Side-chain changes in a minibinder for a Flavobacteriaceae RNA-binding protein

The target is an RNA-binding protein from a Flavobacteriaceae bacterium.

Target sequence: MRADLILWNLRYFKSRTLASQACKNGRIKVLGKSIKPSKEIFIGDKIFINKDQILKDITILKLPKNRIGAKIIDLYRKEEGVINKSNNINIKNISIKRTKGSGRPTKKERREIDKYSVK

Starting binder sequence: SKRELLRILRRLHRDYARGRRIRRTFRELIRLVENGEDPRRAHNLLRDVMYYVQEVIARTRDGAKKAELQRMHAALRIHYDEMEDALDAMDAQ

Predicted complex (target, then binder):
């Protein structure tokens, strides 16, 4: 499934055009590499999202064939970590504190997050 | 490596491909990779095979078989991305 479609279906952007633009602007990365909007994404992929000075690292659990309701979105992806670049601390994102599939970052994932950390 | 990709595809075709349409997809993909033909079509067929493997993973209850399928899918992902990079480089010329 296209990256821009996934980002829109998972409610990370208010439109597919905004999701596509985010890819083109280098705000979306897979394995540390900026991706084009058409990049094919598979289940198990990790996507790094830079939006509004907030960095998110997500794992795809299920492919969203349509725009997913906010109530069930956790069935489709897991947010592994969230960092607020502007304030450097204390992002209120319940997904970081989830115990389900606790999914602590590996050393490799930690390096990826640190690469985008705000100082 | 072409040899590794063919080994994985032949194993998946032999041991996990069920149904006339998907078996034909495997045979055509294997043929294209063996002969080094039509890399864009090979890339598209590999995507279709990878989606099929994910469907098989979802239905597999045996933990050892599931883990094997997941490893093969991960290896196919590496080859898929390499083929995409090569196609993108060709398109940039």

Every structure and binding outcome described here is a computer prediction, not a measurement.

The first mutant changes the binder from Y to N at position 51, R to A at 77 and D to Y at 81. Y51 hydrogen-bonds to the target's E40 and M1 backbone and lies against F42 and L63. R77 touches the target's F42, hydrogen-bonds to its E40 backbone and forms a salt bridge with D45, while D81 pairs with target K39. The mutant ranks far lower than the starting design, which remains the incumbent. It has no reliable placement on the target, plausibly because a ring and charge pairs disappear together.

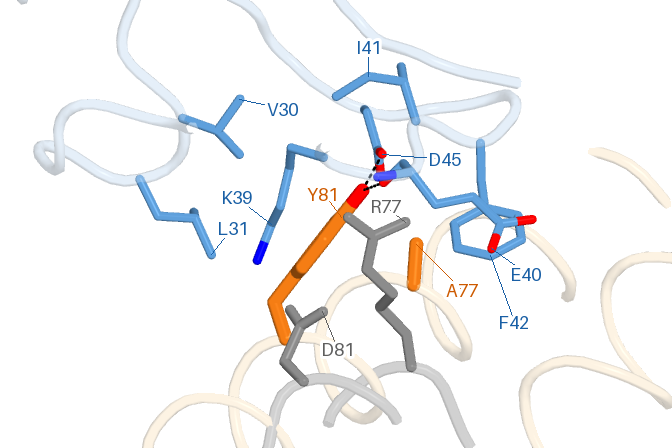
D81Y and R77A near target K39, E40, F42 and D45, with old side chains gray, new ones orange and target residues blue. Only one of the repeated predictions is pictured each time, with dashes for its possible hydrogen bonds; only those that persist from model to model count as bonds in the text.

Next come R to F at position 47, Y to F at 51 and Y to S at 80. All the original residues touch the target's E40, and both tyrosines also meet F42. This combination ranks far lower, with no dependable binding mode. Losing the hydrogen-bonding hydroxyl at 51 or the ring at 80 could be responsible, but the effects cannot be separated.

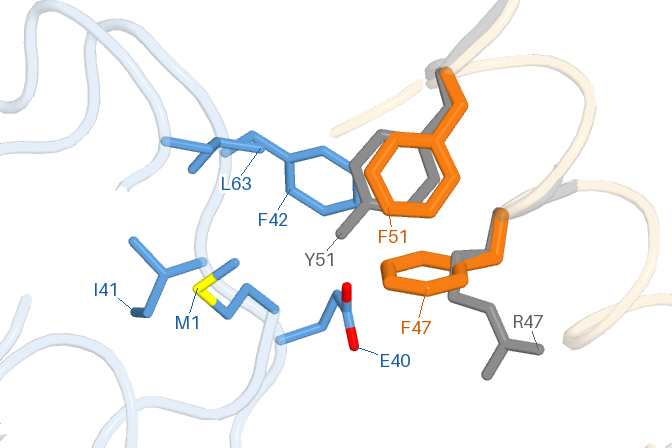
Y51F and R47F, overlaid on the earlier pose, near target M1, E40, F42 and L63.

L to M at position 5 alters a residue in the binder's first helix that has no lasting contact with the target. The ranking is about level, and the incumbent stays. Methionine makes no steady contact either, as might be expected of a conservative swap outside the interface.

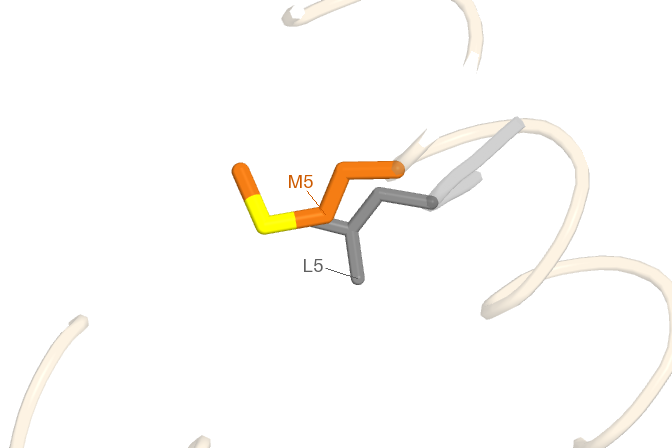
L5M, with no target residue near enough to be drawn.

Y to W at position 51 replaces the third-helix tyrosine that touches the target's M1, E40, F42 and L63. The mutant ranks higher and becomes the incumbent. Tryptophan gives up the bond to M1 but still hydrogen-bonds to E40, and it adds target I41 and I43 to its contacts with F42 and L63. Its broader ring probably covers this hydrophobic patch better while still offering a hydrogen-bond donor.

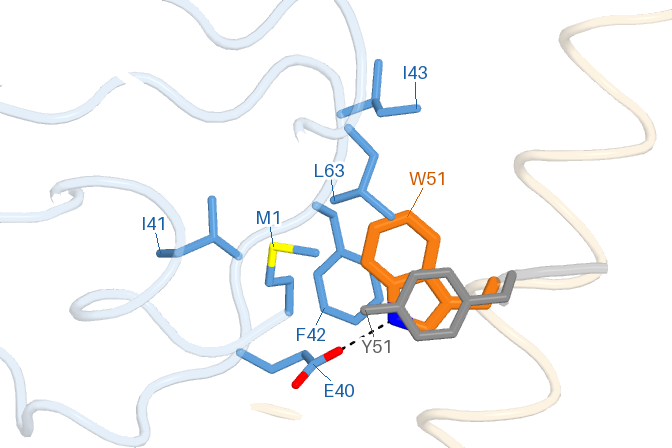
Y51W among target M1, E40, I41, F42, I43 and L63.

The following mutant combines W to I at position 51, H to I at 73 and D to Q at 88. W51 covers the patch just described, H73 rests against the target's F42, and D88 pairs with target K36. It ranks far lower than the incumbent, and its position on the target is uncertain. Isoleucine lacks both tryptophan's breadth and its donor, though the other changes may contribute.

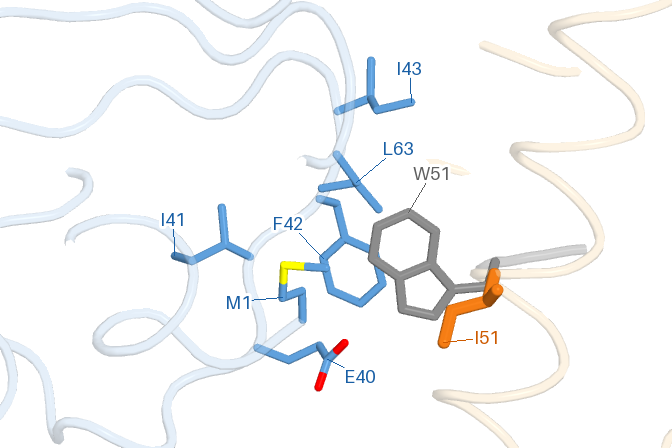
W51I beside target E40, I41, F42, I43 and L63.

Another mutant has K to R at position 2, H to F at 73 and H to L at 79. Of the old residues, only H73, in the fourth helix, consistently touches the target, at F42. The result ranks higher, and all three changes carry forward. F73 keeps that contact, while R2 and L79 stay outside the interface. A less polar ring may suit the target's phenylalanine, but no mutant tests it alone.

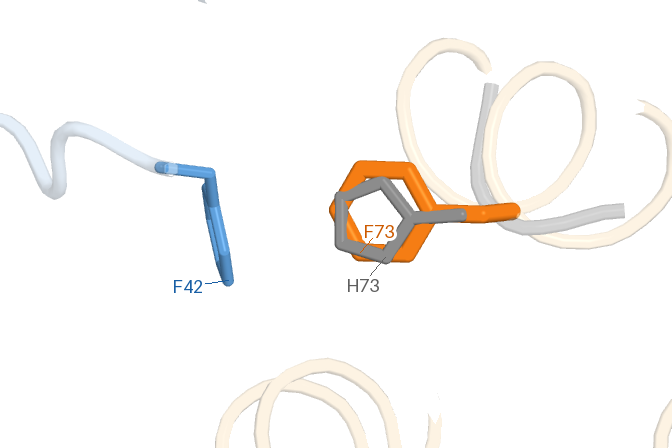
H73F next to target F42.

Q to R at position 54 comes with E to Q at 84 and D to E at 88. Q54 lies against the target's F42 and I43 and hydrogen-bonds to the I43 backbone; E84 and D88 pair with target K39 and K36, respectively. The prediction ranks this mutant far lower and finds no convincing fit. Placing a long, charged side chain on a hydrophobic patch while removing a salt bridge may explain it.

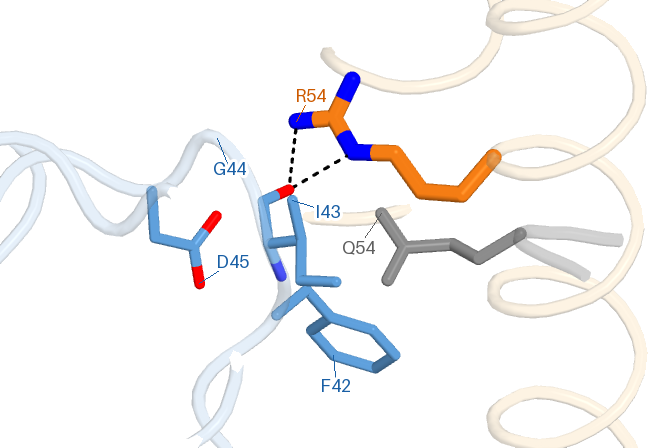
Q54R near target F42, I43, G44 and D45.

E to R at position 84 and D to Y at 85 replace acids that form salt bridges with the target's K39 and K33. The pair ranks far lower, without a trustworthy docked structure. Neither replacement is negative, and the arginine would probably be repelled by these lysines.

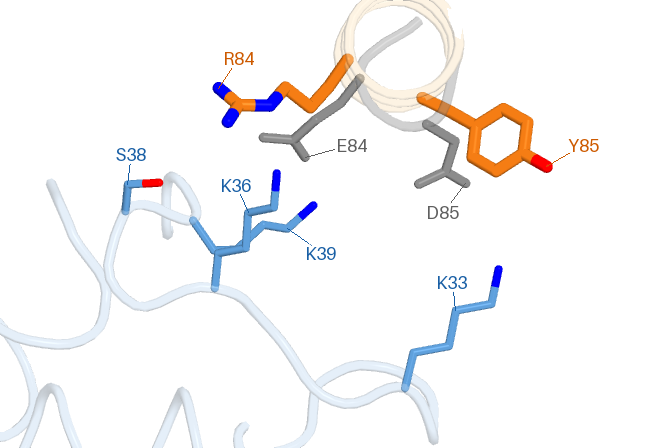
E84R and D85Y near target K33, K36, S38 and K39.

The next changes are Q to L at position 54, which touches the target's F42 and I43, and D to S at 81, which pairs with target K39. This mutant ranks higher and takes over as incumbent. L54 keeps only the F42 contact, and S81 just grazes target L31 and K33.

Neighboring binder residues adjust too. R47 reaches the target's F42, and W51 lets go of I41. R77 loses its hydrogen bond to the target's E40 backbone, but leaves the like-charged K39 and settles against L31 and D45. A more hydrophobic surround for F42, or room for R77 to move, could outweigh the lost polar bonds; neither change can be credited alone.

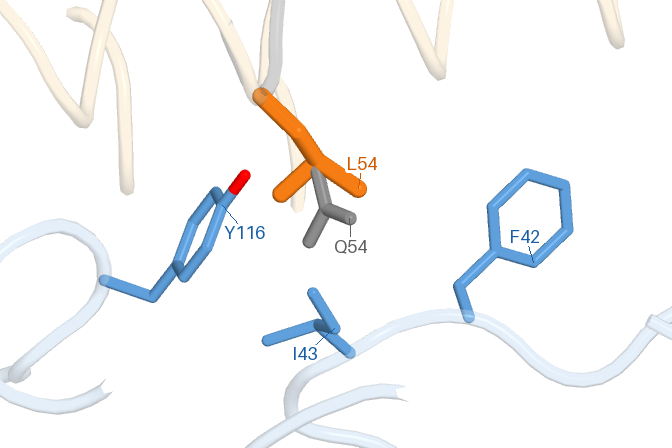
Q54L near target F42, I43 and Y116, with the old binder overlaid on the new pose.

K to L at position 66, R to E at 77 and E to R at 84 are tried together. K66 hydrogen-bonds to the target's K115 backbone, R77 pairs with its D45, and E84 with its K39. The mutant ranks far lower, and no secure arrangement emerges. The charge reversals likely turn attraction into repulsion, and leucine's side chain cannot hydrogen-bond.

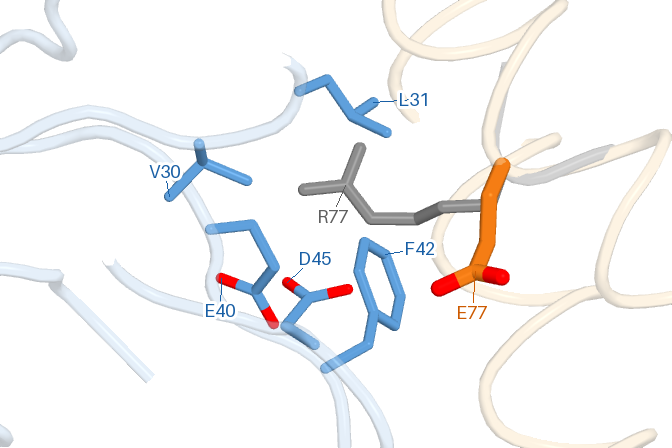
R77E, overlaid on the earlier pose, near target L31, E40, F42 and D45.

L to F at position 54 and A to L at 58 enlarge side chains that touch the target's F42 and its K115 and Y116, respectively. Together they rank far lower, leaving the complex poorly defined. Crowding at either site is a possible cause.

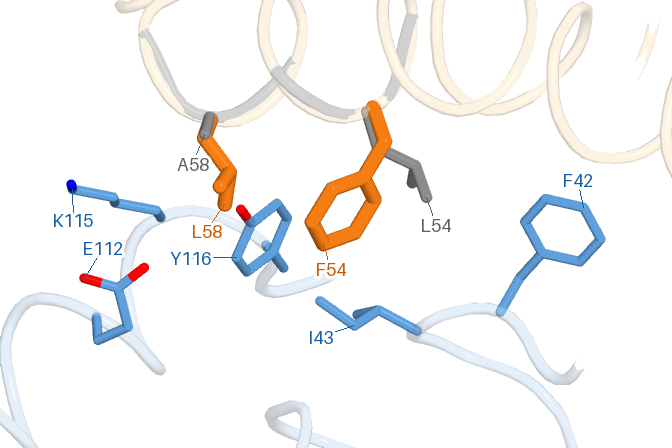
L54F and A58L, overlaid on the earlier pose, near target F42, I43, K115 and Y116.

W to V at position 51 removes the ring that hydrogen-bonds to the target's E40 and covers F42, I43 and L63. On its own, this change ranks far lower. Valine holds no lasting contact, and the binder repositions: S81 gains a hydrogen bond to target K39, and R77 and E84 to the E40 backbone, while D88 loses a salt bridge with K39. These gains apparently cannot replace the tryptophan.

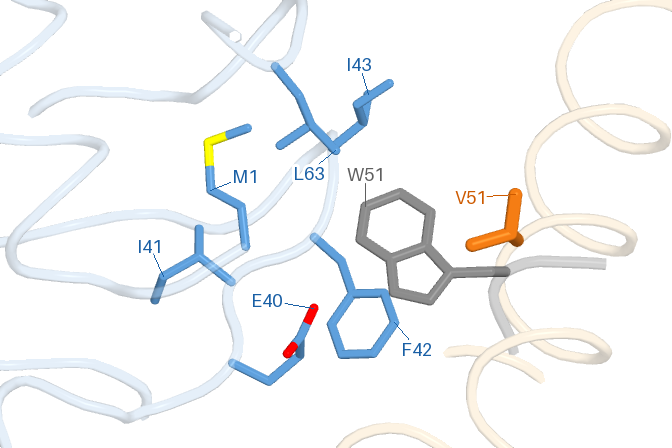
W51V near target E40, I41, F42, I43 and L63.

A further mutant carries A to W at position 58, Q to M at 70 and D to Y at 85. A58 sits against the target's K115 and Y116, Q70 touches its V118, and D85 pairs with its K33. It ranks far lower and cannot be placed with confidence. Bulk at 58 and loss of the acid at 85 are both suspects, each echoing an earlier mutant.

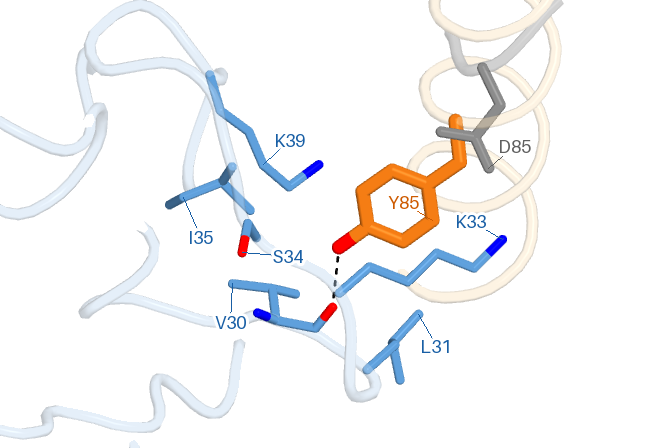
D85Y near target L31, K33, S34 and K39.

L to V at position 54 shortens a side chain that leans on the target's F42. The ranking is far lower. Valine has no stable contact, and the binder moves, with W51 losing target I43, R77 losing L31 and D85 losing its close fit against K33. Since the longer glutamine and leucine both reach F42, length seems to matter here as well as hydrophobicity.

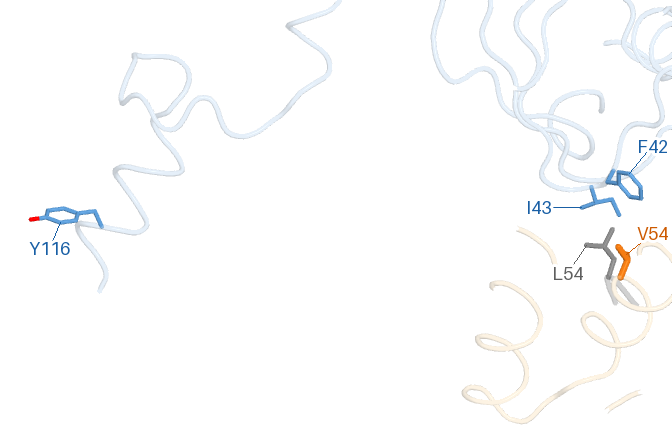
L54V near target F42, I43 and Y116.

S to W at position 81 replaces a residue that only brushes the target's L31 and K33. This mutant ranks far lower, with no credible bound structure. The site accommodates aspartate and serine, so tryptophan is probably too large, as tyrosine may have been in the first mutant.

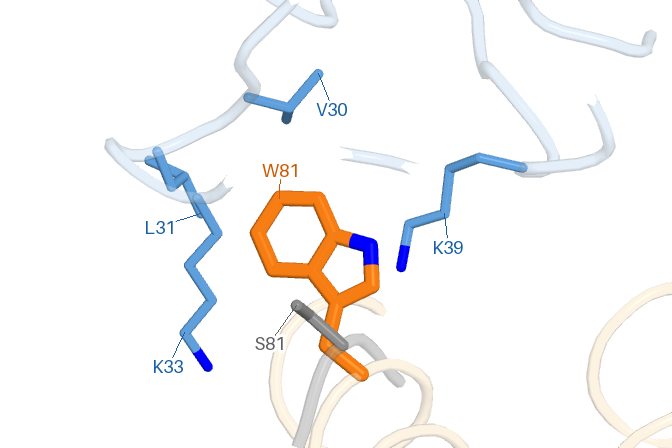
S81W near target V30, L31, K33 and K39.

Q to L at position 70 and E to Q at 84 alter a contact with the target's V118 and a salt bridge with its K39. The mutant ranks lower than the incumbent. L70 and Q84 still touch the same partners, but the salt bridge is gone. That loss is the likelier cause, although the change at 70 is not ruled out.

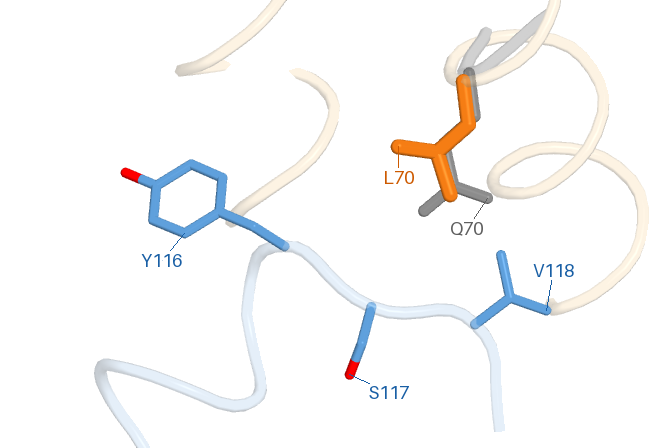
Q70L near target Y116, S117 and V118.

W to M at position 51 is combined with I to V at 57 and R to H at 77. W51 spans the target's E40, F42, I43 and L63, I57 skims its K115, and R77 meets its L31, F42 and D45. The combination ranks far lower, and its binding mode is unresolved. Methionine lacks the ring and donor, and the shorter, mostly neutral histidine is probably a poor partner for D45.

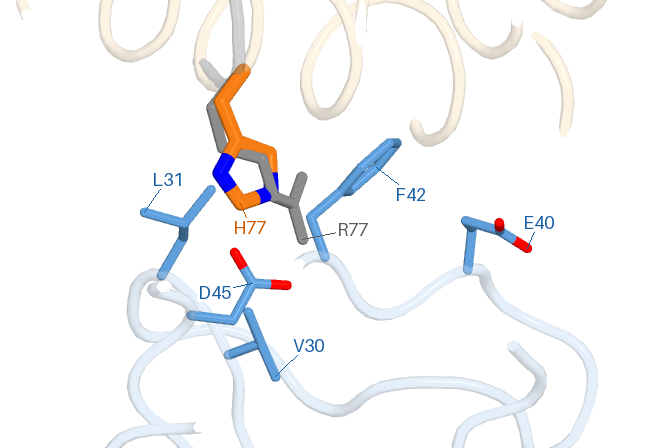
R77H, overlaid on the earlier pose, near target L31, E40, F42 and D45.

The best design overall is the incumbent, with R2, W51, L54, F73, L79 and S81 in place of the starting residues. It ranks far higher than the start, and its interface is predicted with confidence.

Final binder sequence: SRRELLRILRRLHRDYARGRRIRRTFRELIRLVENGEDPRRAHNLLRDVMWYVLEVIARTRDGAKKAELQRMFAALRILYSEMEDALDAMDAQ

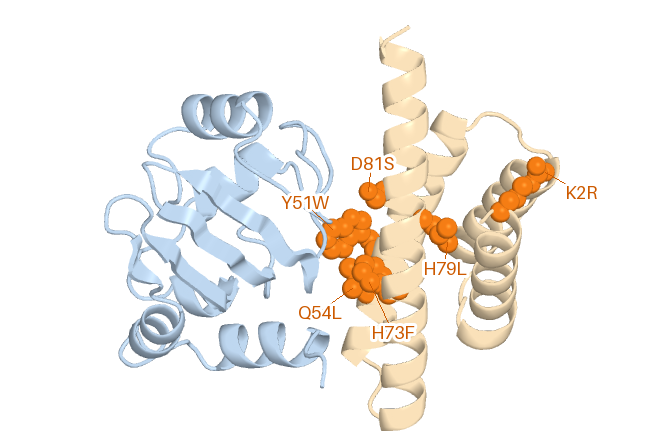
The whole final complex, with the target pale blue, the binder pale orange and side chains that differ from the start as orange spheres.

The predictions favor a binder that encloses the target's F42 with its third and fourth helices, using R47, M50, W51, L54, F73, R77 and Y80. Position 51 does best with a broad aromatic side chain that can also hydrogen-bond to target E40. Position 54 needs the reach of a residue such as leucine, and phenylalanine at 73 is compatible with a higher ranking.

Around this center, the predictions favor matched charges: arginine at 77 for the target's D45, and acids at 84, 85 and 88 for its K33, K36 and K39. Binder A58, K66 and Q70 extend the interface to the target's K115, Y116 and V118. Small side chains suit 81 and, less certainly, 58. The changes to avoid are shrinking 51 or 54, crowding 81 and, on the evidence of combined mutants, enlarging 58 or removing or reversing the charges at 77, 84 and 85.